The binder covered a patch of bacterial dihydrofolate reductase made up of one face of a helix and the loops beside it, where hydrophobic side chains lay among lysines and arginines.

Target: MRISTIAAVASNGVIGKDNGLVWSLPTDMRFFMETTAGHVVITGRKNYESIPEKYRPLKGRTNIVITRNRDYRAEGAIVVHDLRDALDKAHAMGETECFIIGGGQIYRHALVGNMVDTQYITHVDASPEGDAYYPENAWSNWSEEQLQSHDADEKHDHAYVIKRYERPSS

Starting binder: MKYTIEEVVEAIEEASKKGLQKEAGFAYDHYKDVPYEELSKEDFALAALWLVIEEGLTPEEAVKKFANN

In silico complex, binder last:
Amino acid sequence: MRISTIAAVASNGVIGKDNGLVWSLPTDMRFFMETTAGHVVITGRKNYESIPEKYRPLKGRTNIVITRNRDYRAEGAIVVHDLRDALDKAHAMGETECFIIGGGQIYRHALVGNMVDTQYITHVDASPEGDAYYPENAWSNWSEEQLQSHDADEKHDHAYVIKRYERPSS
Amino acid sequence: MKYTIEEVVEAIEEASKKGLQKEAGFAYDHYKDVPYEELSKEDFALAALWLVIEEGLTPEEAVKKFANN
């Protein structure tokens, strides 16, 4: 099973703040939807709850939510208590590519643990204030492929480039 | 159609004025495979608003495209 991350990351490493996303990028949202459609998505509880309740779980995807709260219930989602269990469930379901969609602690656990095969990163040309970060140097020495680029416009607060990073060959 | 095109266009414009652009993407992803007849006017408009934003369609074009999905 391929283990992938997908994230929008500012120039200063910010991925979010207490009140959610710090920018609006409609075309990056399309990329997220198309890339994850039909796959298992793995998320921490706080990131899951940042999705408006009406749209949870993300339709057309198996949603696996990681929380230490043993009493947590998420209708239509699978609740687990660590990242290893989430990955094991995705594998047992016959998933070929699962997506870690955040938040910052989950990205860090996966990347520091060397579990990730592919990183889909939207590089946002901004340096906002934030309190959630993508791990530093996470794609150092990874092969890269540019998938899309978009200039800032009236509907996009910032320019961005979407890249796919693949784990180096052993 | 359960609503006139004009009714949905007006609702799209209201959603845009309220700054619901982030919600529009989630709404489109959620409702794109649901018959539009099952949606409230507000849900239809919010999902169609995403087509205005993403594809640069007019509100009328977005309503017609979403309804024919």

All structures and outcomes here were computed, so they are plausible predictions that no measurement has verified. Each mutant was made from, and compared with, the best design so far, called the template.

## Mutant 1: F26L

Phe26, in the binder's second helix, packed against the target's Met29, Ile51, Pro52, Tyr55 and Leu58. Relative to the template, F26L made a poorer predicted binder. No reliable pose emerged; leucine probably filled this hydrophobic pocket less well than a ring.

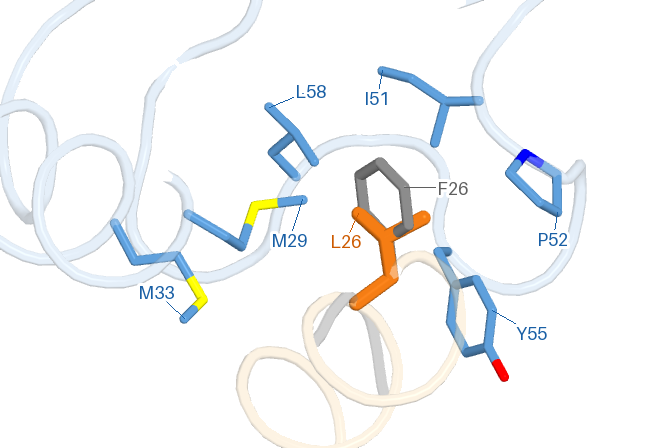
F26L by target Met29, Ile51 and Tyr55, with the old side chain gray, the new one orange and target residues blue. In every panel, a dashed line is a polar contact in that particular model; the description keeps to bonds found in a majority of the models.

## Mutant 2: A27L

The binder's neighboring Ala27 rested on target Tyr55. Predicted affinity fell sharply with A27L. The complex could not be modelled confidently, perhaps because only a small side chain fitted against the tyrosine.

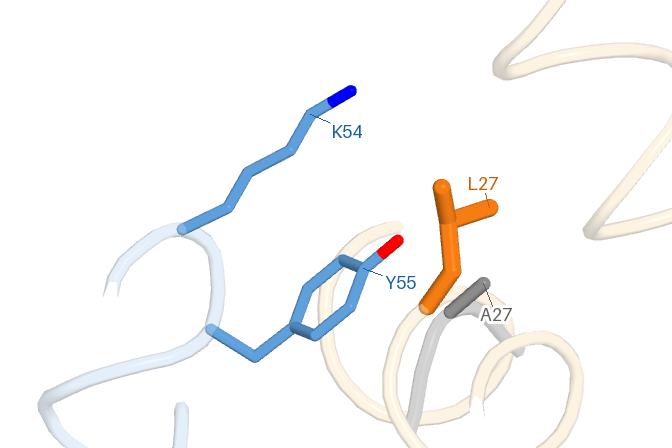
A27L by target Lys54 and Tyr55.

## Mutant 3: Y31L

Binder Tyr31, a turn further along, also leaned on target Tyr55. The Y31L variant probably bound about as strongly, by prediction. Leucine kept the contact, suggesting that a ring was unnecessary here, and binder Asp43 gained a hydrogen bond to Tyr55.

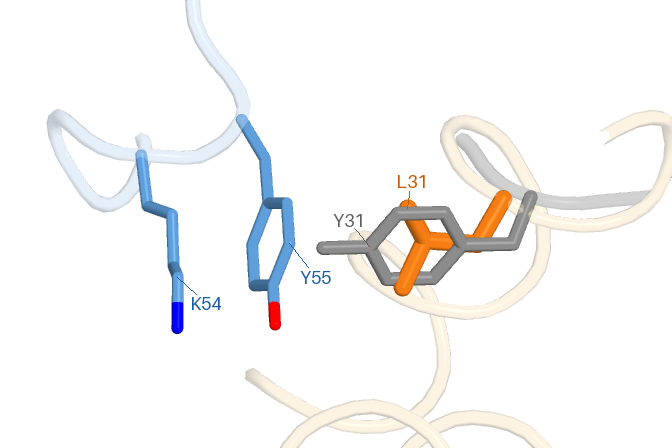
Y31L by target Lys54 and Tyr55.

## Mutant 4: F26L+H30M+I53W

Alongside F26L, this mutant replaced binder His30, which touched target Tyr55 and made a backbone hydrogen bond with Lys59, and third-helix Ile53, which lay on target Pro26. With these changes, the modelled binder held the target less firmly. Its placement was uncertain, and F26L alone could have explained the loss.

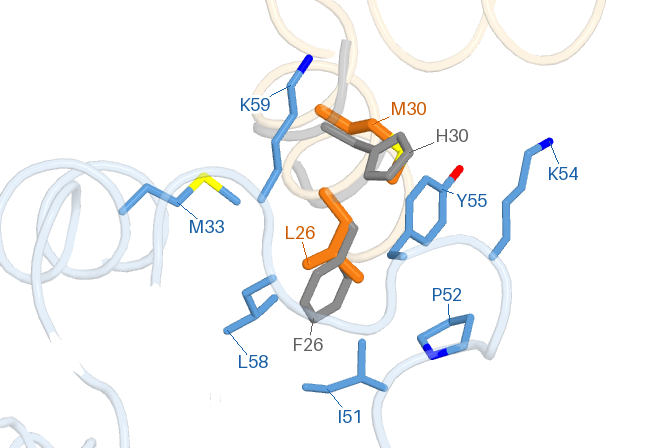
F26L and H30M by target Tyr55, Leu58 and Lys59.

## Mutant 5: W50F

Trp50, in the binder's third helix, lay against target Arg30 and Met33. W50F produced a better predicted binder than the template. Phenylalanine kept those contacts and added target Pro26 and Met29, so the smaller ring probably sat more snugly on the helix. This became the template.

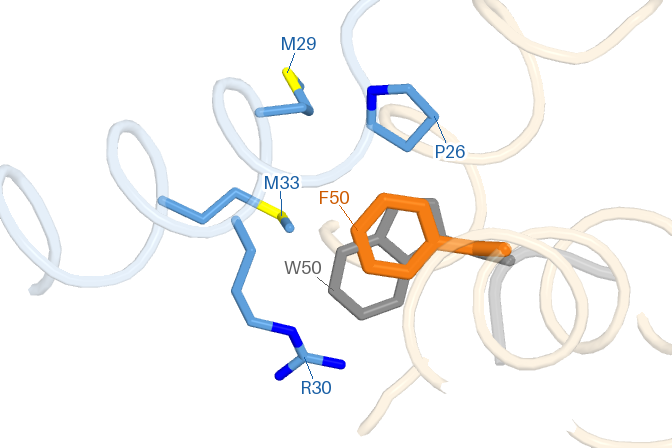
W50F by target Pro26, Met29, Arg30 and Met33.

## Mutant 6: D43W

Asp43, earlier in that binder helix, formed a salt bridge with target Lys54. Computed affinity dropped steeply with D43W. There was no dependable pose, but tryptophan removed the charge pairing and may also have crowded the site.

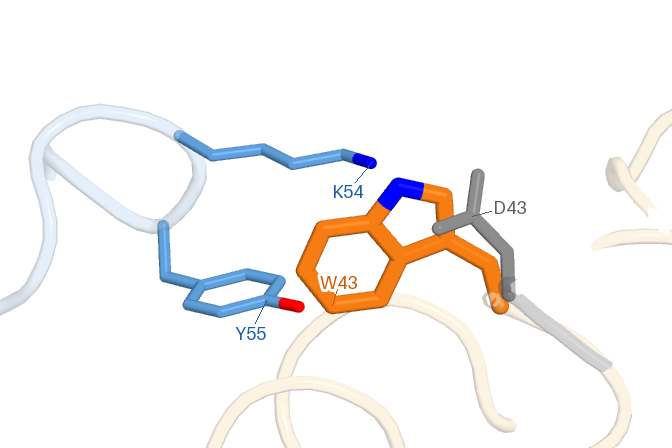
D43W, laid onto the template's pose, by target Lys54 and Tyr55.

## Mutant 7: E23P+F50Y

Binder Glu23 grazed target Tyr55, while Phe50 lay along the target helix. The E23P+F50Y variant was expected to bind less strongly. Proline brushed target Pro52 and Tyr55, and tyrosine hydrogen-bonded to the backbone of target Pro26 and Arg30. Either proline's strain on the binder's second helix or a partly buried hydroxyl could have been responsible.

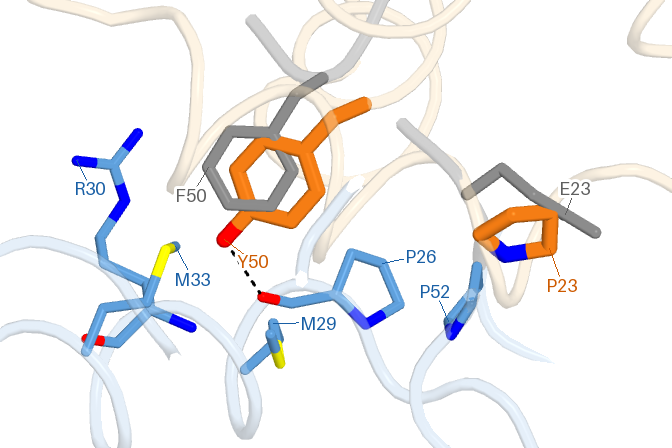
E23P and F50Y by target Pro26, Arg30 and Pro52.

## Mutant 8: Q21N+F26D

Gln21, in the binder's second helix, had no lasting target contact, whereas Phe26 filled the pocket. With Q21N+F26D, the predicted hold was far weaker. No convincing pose was found. Burying aspartate's charge among hydrophobic residues was the likelier cause, although the changes were not separated.

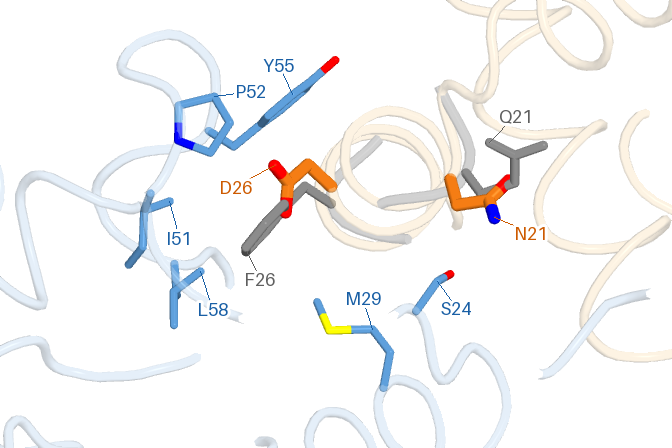
Q21N and F26D, laid onto the template's pose, by target Ser24, Met29 and Tyr55.

## Mutant 9: D29W+V52I

Binder Asp29 touched target Met33 and paired with Arg61; binder Val52 made a backbone hydrogen bond with target Lys155. D29W+V52I gave a predicted binder equivalent to the template. Tryptophan spread over target Met29, Arg30, Met33 and Glu34, but binder Phe50 lost much of its packing there and Ile52 only skimmed Lys155. Gains and losses may have cancelled, and neither change was kept.

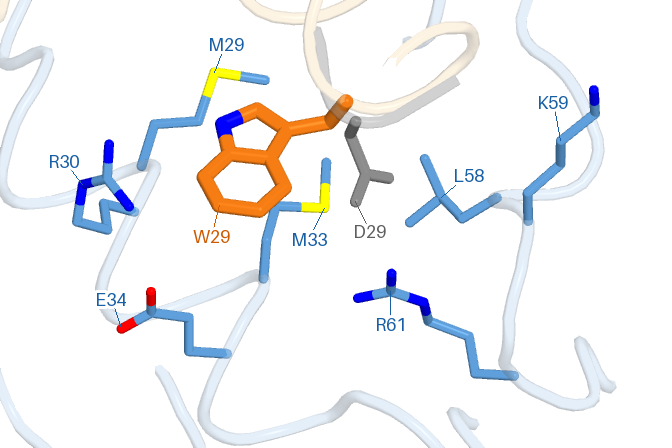
D29W by target Met33, Glu34 and Arg61.

## Mutant 10: Y28D

Tyr28, in the binder's second helix, packed against target Met33. Predicted affinity went down with Y28D. Aspartate scarcely reached target Arg30, and binder Phe50 lost target Met29 and Met33, although binder Phe26 picked up the latter. The tyrosine may have supported the surrounding packing.

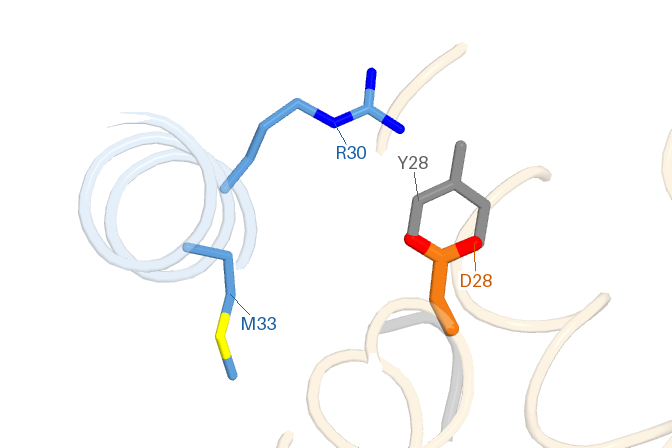
Y28D by target Arg30 and Met33.

## Mutant 11: K22I+E54V

Binder Lys22 lightly touched target Leu21 and Trp23, and third-helix Glu54 formed a salt bridge with target Arg30. The K22I+E54V variant was predicted to bind much more strongly. Ile22 settled on Leu21, while Val54 and binder Gln21 reached target Pro26, with valine still touching Arg30. New hydrophobic packing apparently outweighed the lost bridge and Phe50's lost methionine contacts, though neither change could be credited alone. Both entered the template.

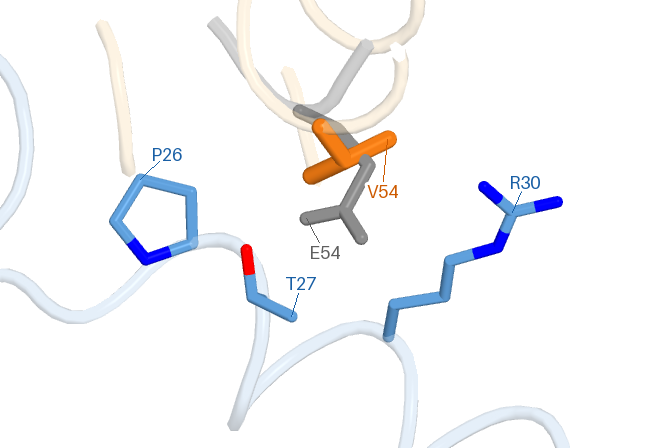
E54V by target Pro26, Thr27 and Arg30.

## Mutant 12: F26Y

Binder Phe26 now touched target Met33 as well as its original pocket. With F26Y, the modelled binder held the target about as firmly. Tyrosine kept the pocket contacts but not Met33, supporting the idea that the ring was what mattered. The template kept phenylalanine.

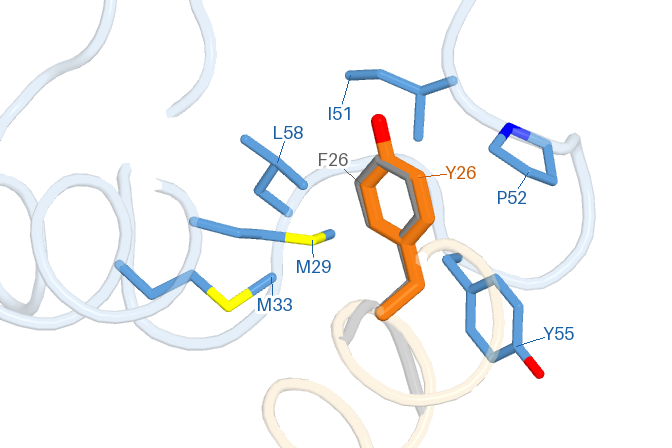
F26Y by target Met29, Met33, Ile51 and Tyr55.

## Mutant 13: F26V+E55D

This mutant changed the binder's pocket residue together with Glu55, which packed and paired with target Arg30. Against the template, F26V+E55D made a far poorer predicted binder. Aspartate kept the salt bridge without the packing, and valine reached only target Tyr55. The emptied pocket was the likelier cause.

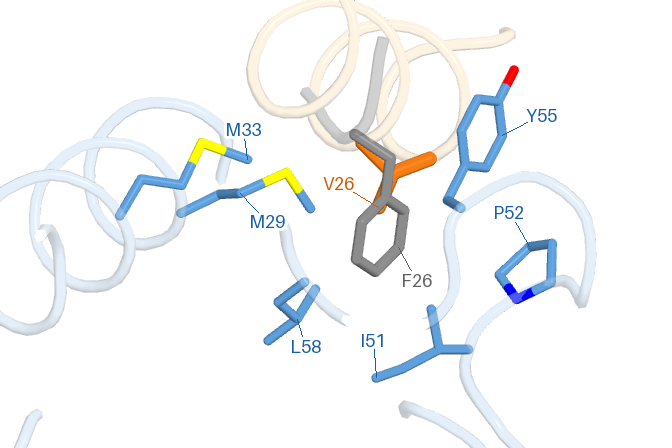
F26V by target Met29, Tyr55 and Leu58.

## Mutant 14: K64L

Lys64, in the binder's fourth helix, made no persistent target contact. Computed affinity stayed roughly level with K64L. Leucine made none either, as suited a position away from the interface.

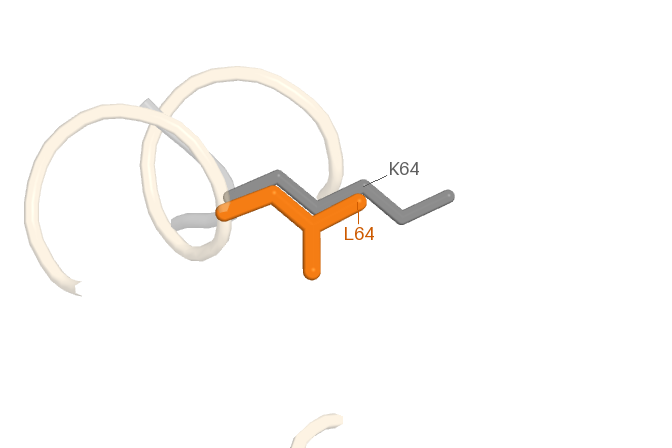
K64L, with no target residue near enough to draw.

## Mutant 15: Q21S+I53L+G56D

Binder Gln21 hydrogen-bonded to target Ser24 and touched Pro26, binder Ile53 lay on target Pro26 and Lys155, and Gly56 sat in a binder loop without steady contacts. The Q21S+I53L+G56D variant was expected to bind more strongly. Serine kept the hydrogen bond, leucine kept its packing, and aspartate paired with Lys155 despite the like charge of nearby target Glu154. Binder Val52 also regained its backbone bond to Lys155. A better grip on that loop may have helped, but the contributions were not separated. The changes were carried forward together.

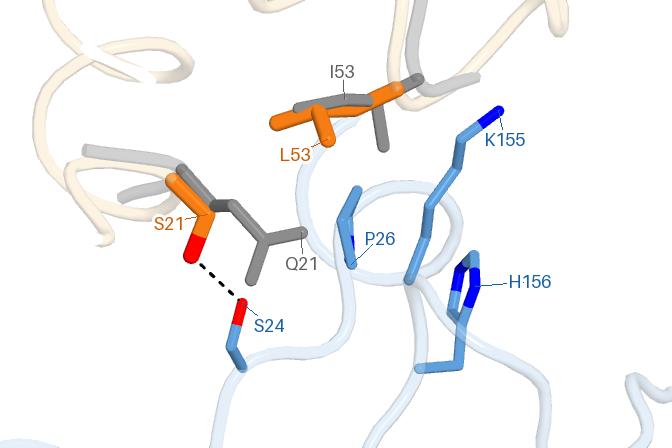
Q21S and I53L by target Ser24, Pro26 and Lys155.

## Mutant 16: S21D+V54D

Binder Ser21 bonded to target Ser24, and Val54 covered target Pro26, Thr27 and Arg30. With S21D+V54D, the predicted hold loosened. Asp21 only brushed Ser24, while Asp54 bonded to Thr27 and paired with Arg30 but left Pro26. Binder Val52's backbone bond also disappeared. The new polar contacts evidently did not repay these losses.

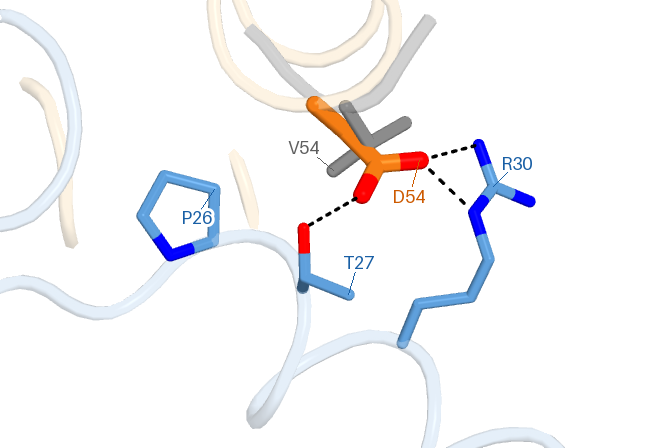
V54D by target Pro26, Thr27 and Arg30.

## Mutant 17: L53V

Binder Leu53 rested against target Pro26 and Lys155. L53V gave a poorer predicted binder than the template. Valine touched the same residues, so contacts explained little, though binder Phe50 lost target Met29. Valine's shorter reach or lower helix propensity may have mattered.

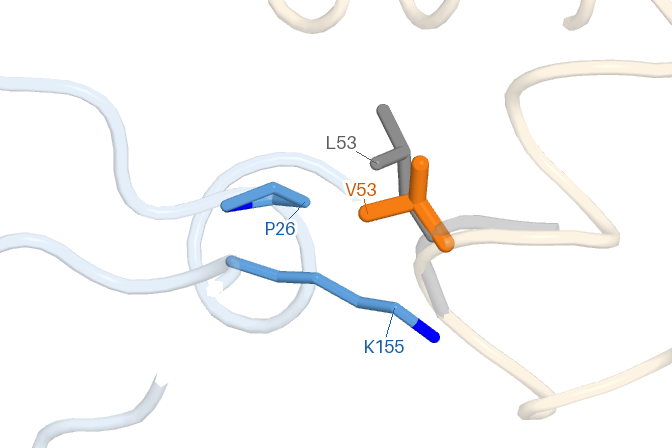
L53V by target Pro26 and Lys155.

## Mutant 18: F50Y

Binder Phe50 packed against target Pro26, Met29 and Arg30. Predicted affinity declined with F50Y. Tyrosine again hydrogen-bonded to the target backbone, but of those packing partners it kept only Arg30. Tested alone, the hydroxyl seemed to cost more in desolvation and fit than its bonds returned.

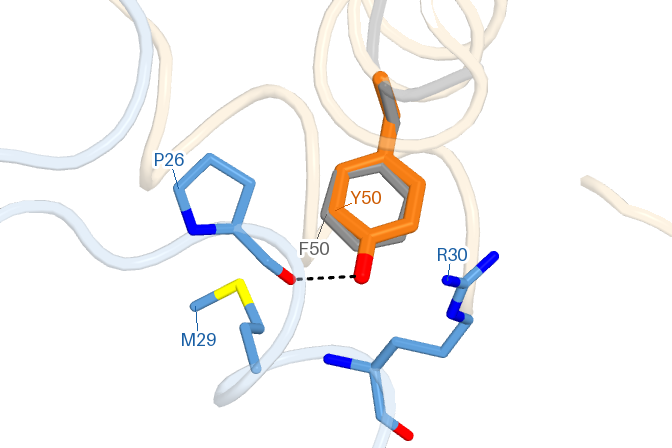
F50Y by target Pro26, Met29 and Arg30.

## What the predictions favored

The best design was mutant 15, carrying Q21S+K22I+W50F+I53L+E54V+G56D. It had a confidently modelled interface and was predicted to bind far better than the starting binder.

Final binder: MKYTIEEVVEAIEEASKKGLSIEAGFAYDHYKDVPYEELSKEDFALAALFLVLVEDLTPEEAVKKFANN

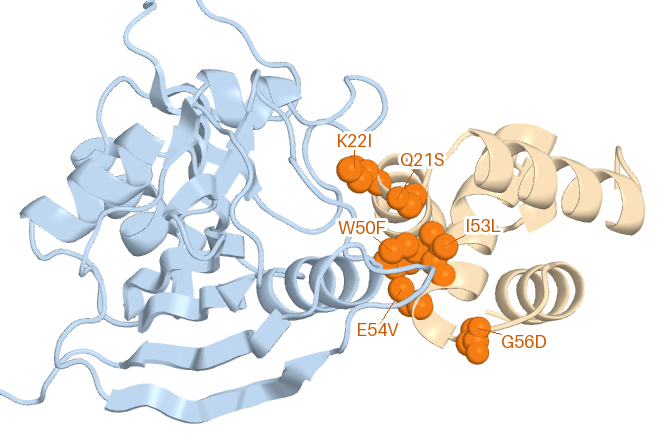
The final complex, with the target pale blue, the binder pale orange and the changed side chains as orange spheres.

The predictions favored an aromatic ring at binder position 26, phenylalanine or tyrosine, in the pocket between target Met29 and Tyr55, with a small residue at 27 beside it. Along the target helix, they preferred phenylalanine at binder position 50 to tryptophan or tyrosine, and leucine at 53 to valine. Hydrophobic side chains at binder positions 22 and 54 were favored as a pair.

Around this core, the best design set acids against the target's positive charges: Asp43 with Lys54, Glu55 with Arg30, Asp56 with Lys155 and Asp29 with Arg61. Only Asp43 was changed alone, and Asp29 appeared replaceable. Binder positions 31 and 64 tolerated leucine.

The predictions argued against smaller or charged residues at binder position 26, bulk at 27, tryptophan at 43, aspartate at 28, and trading close hydrophobic packing for extra polar bonds.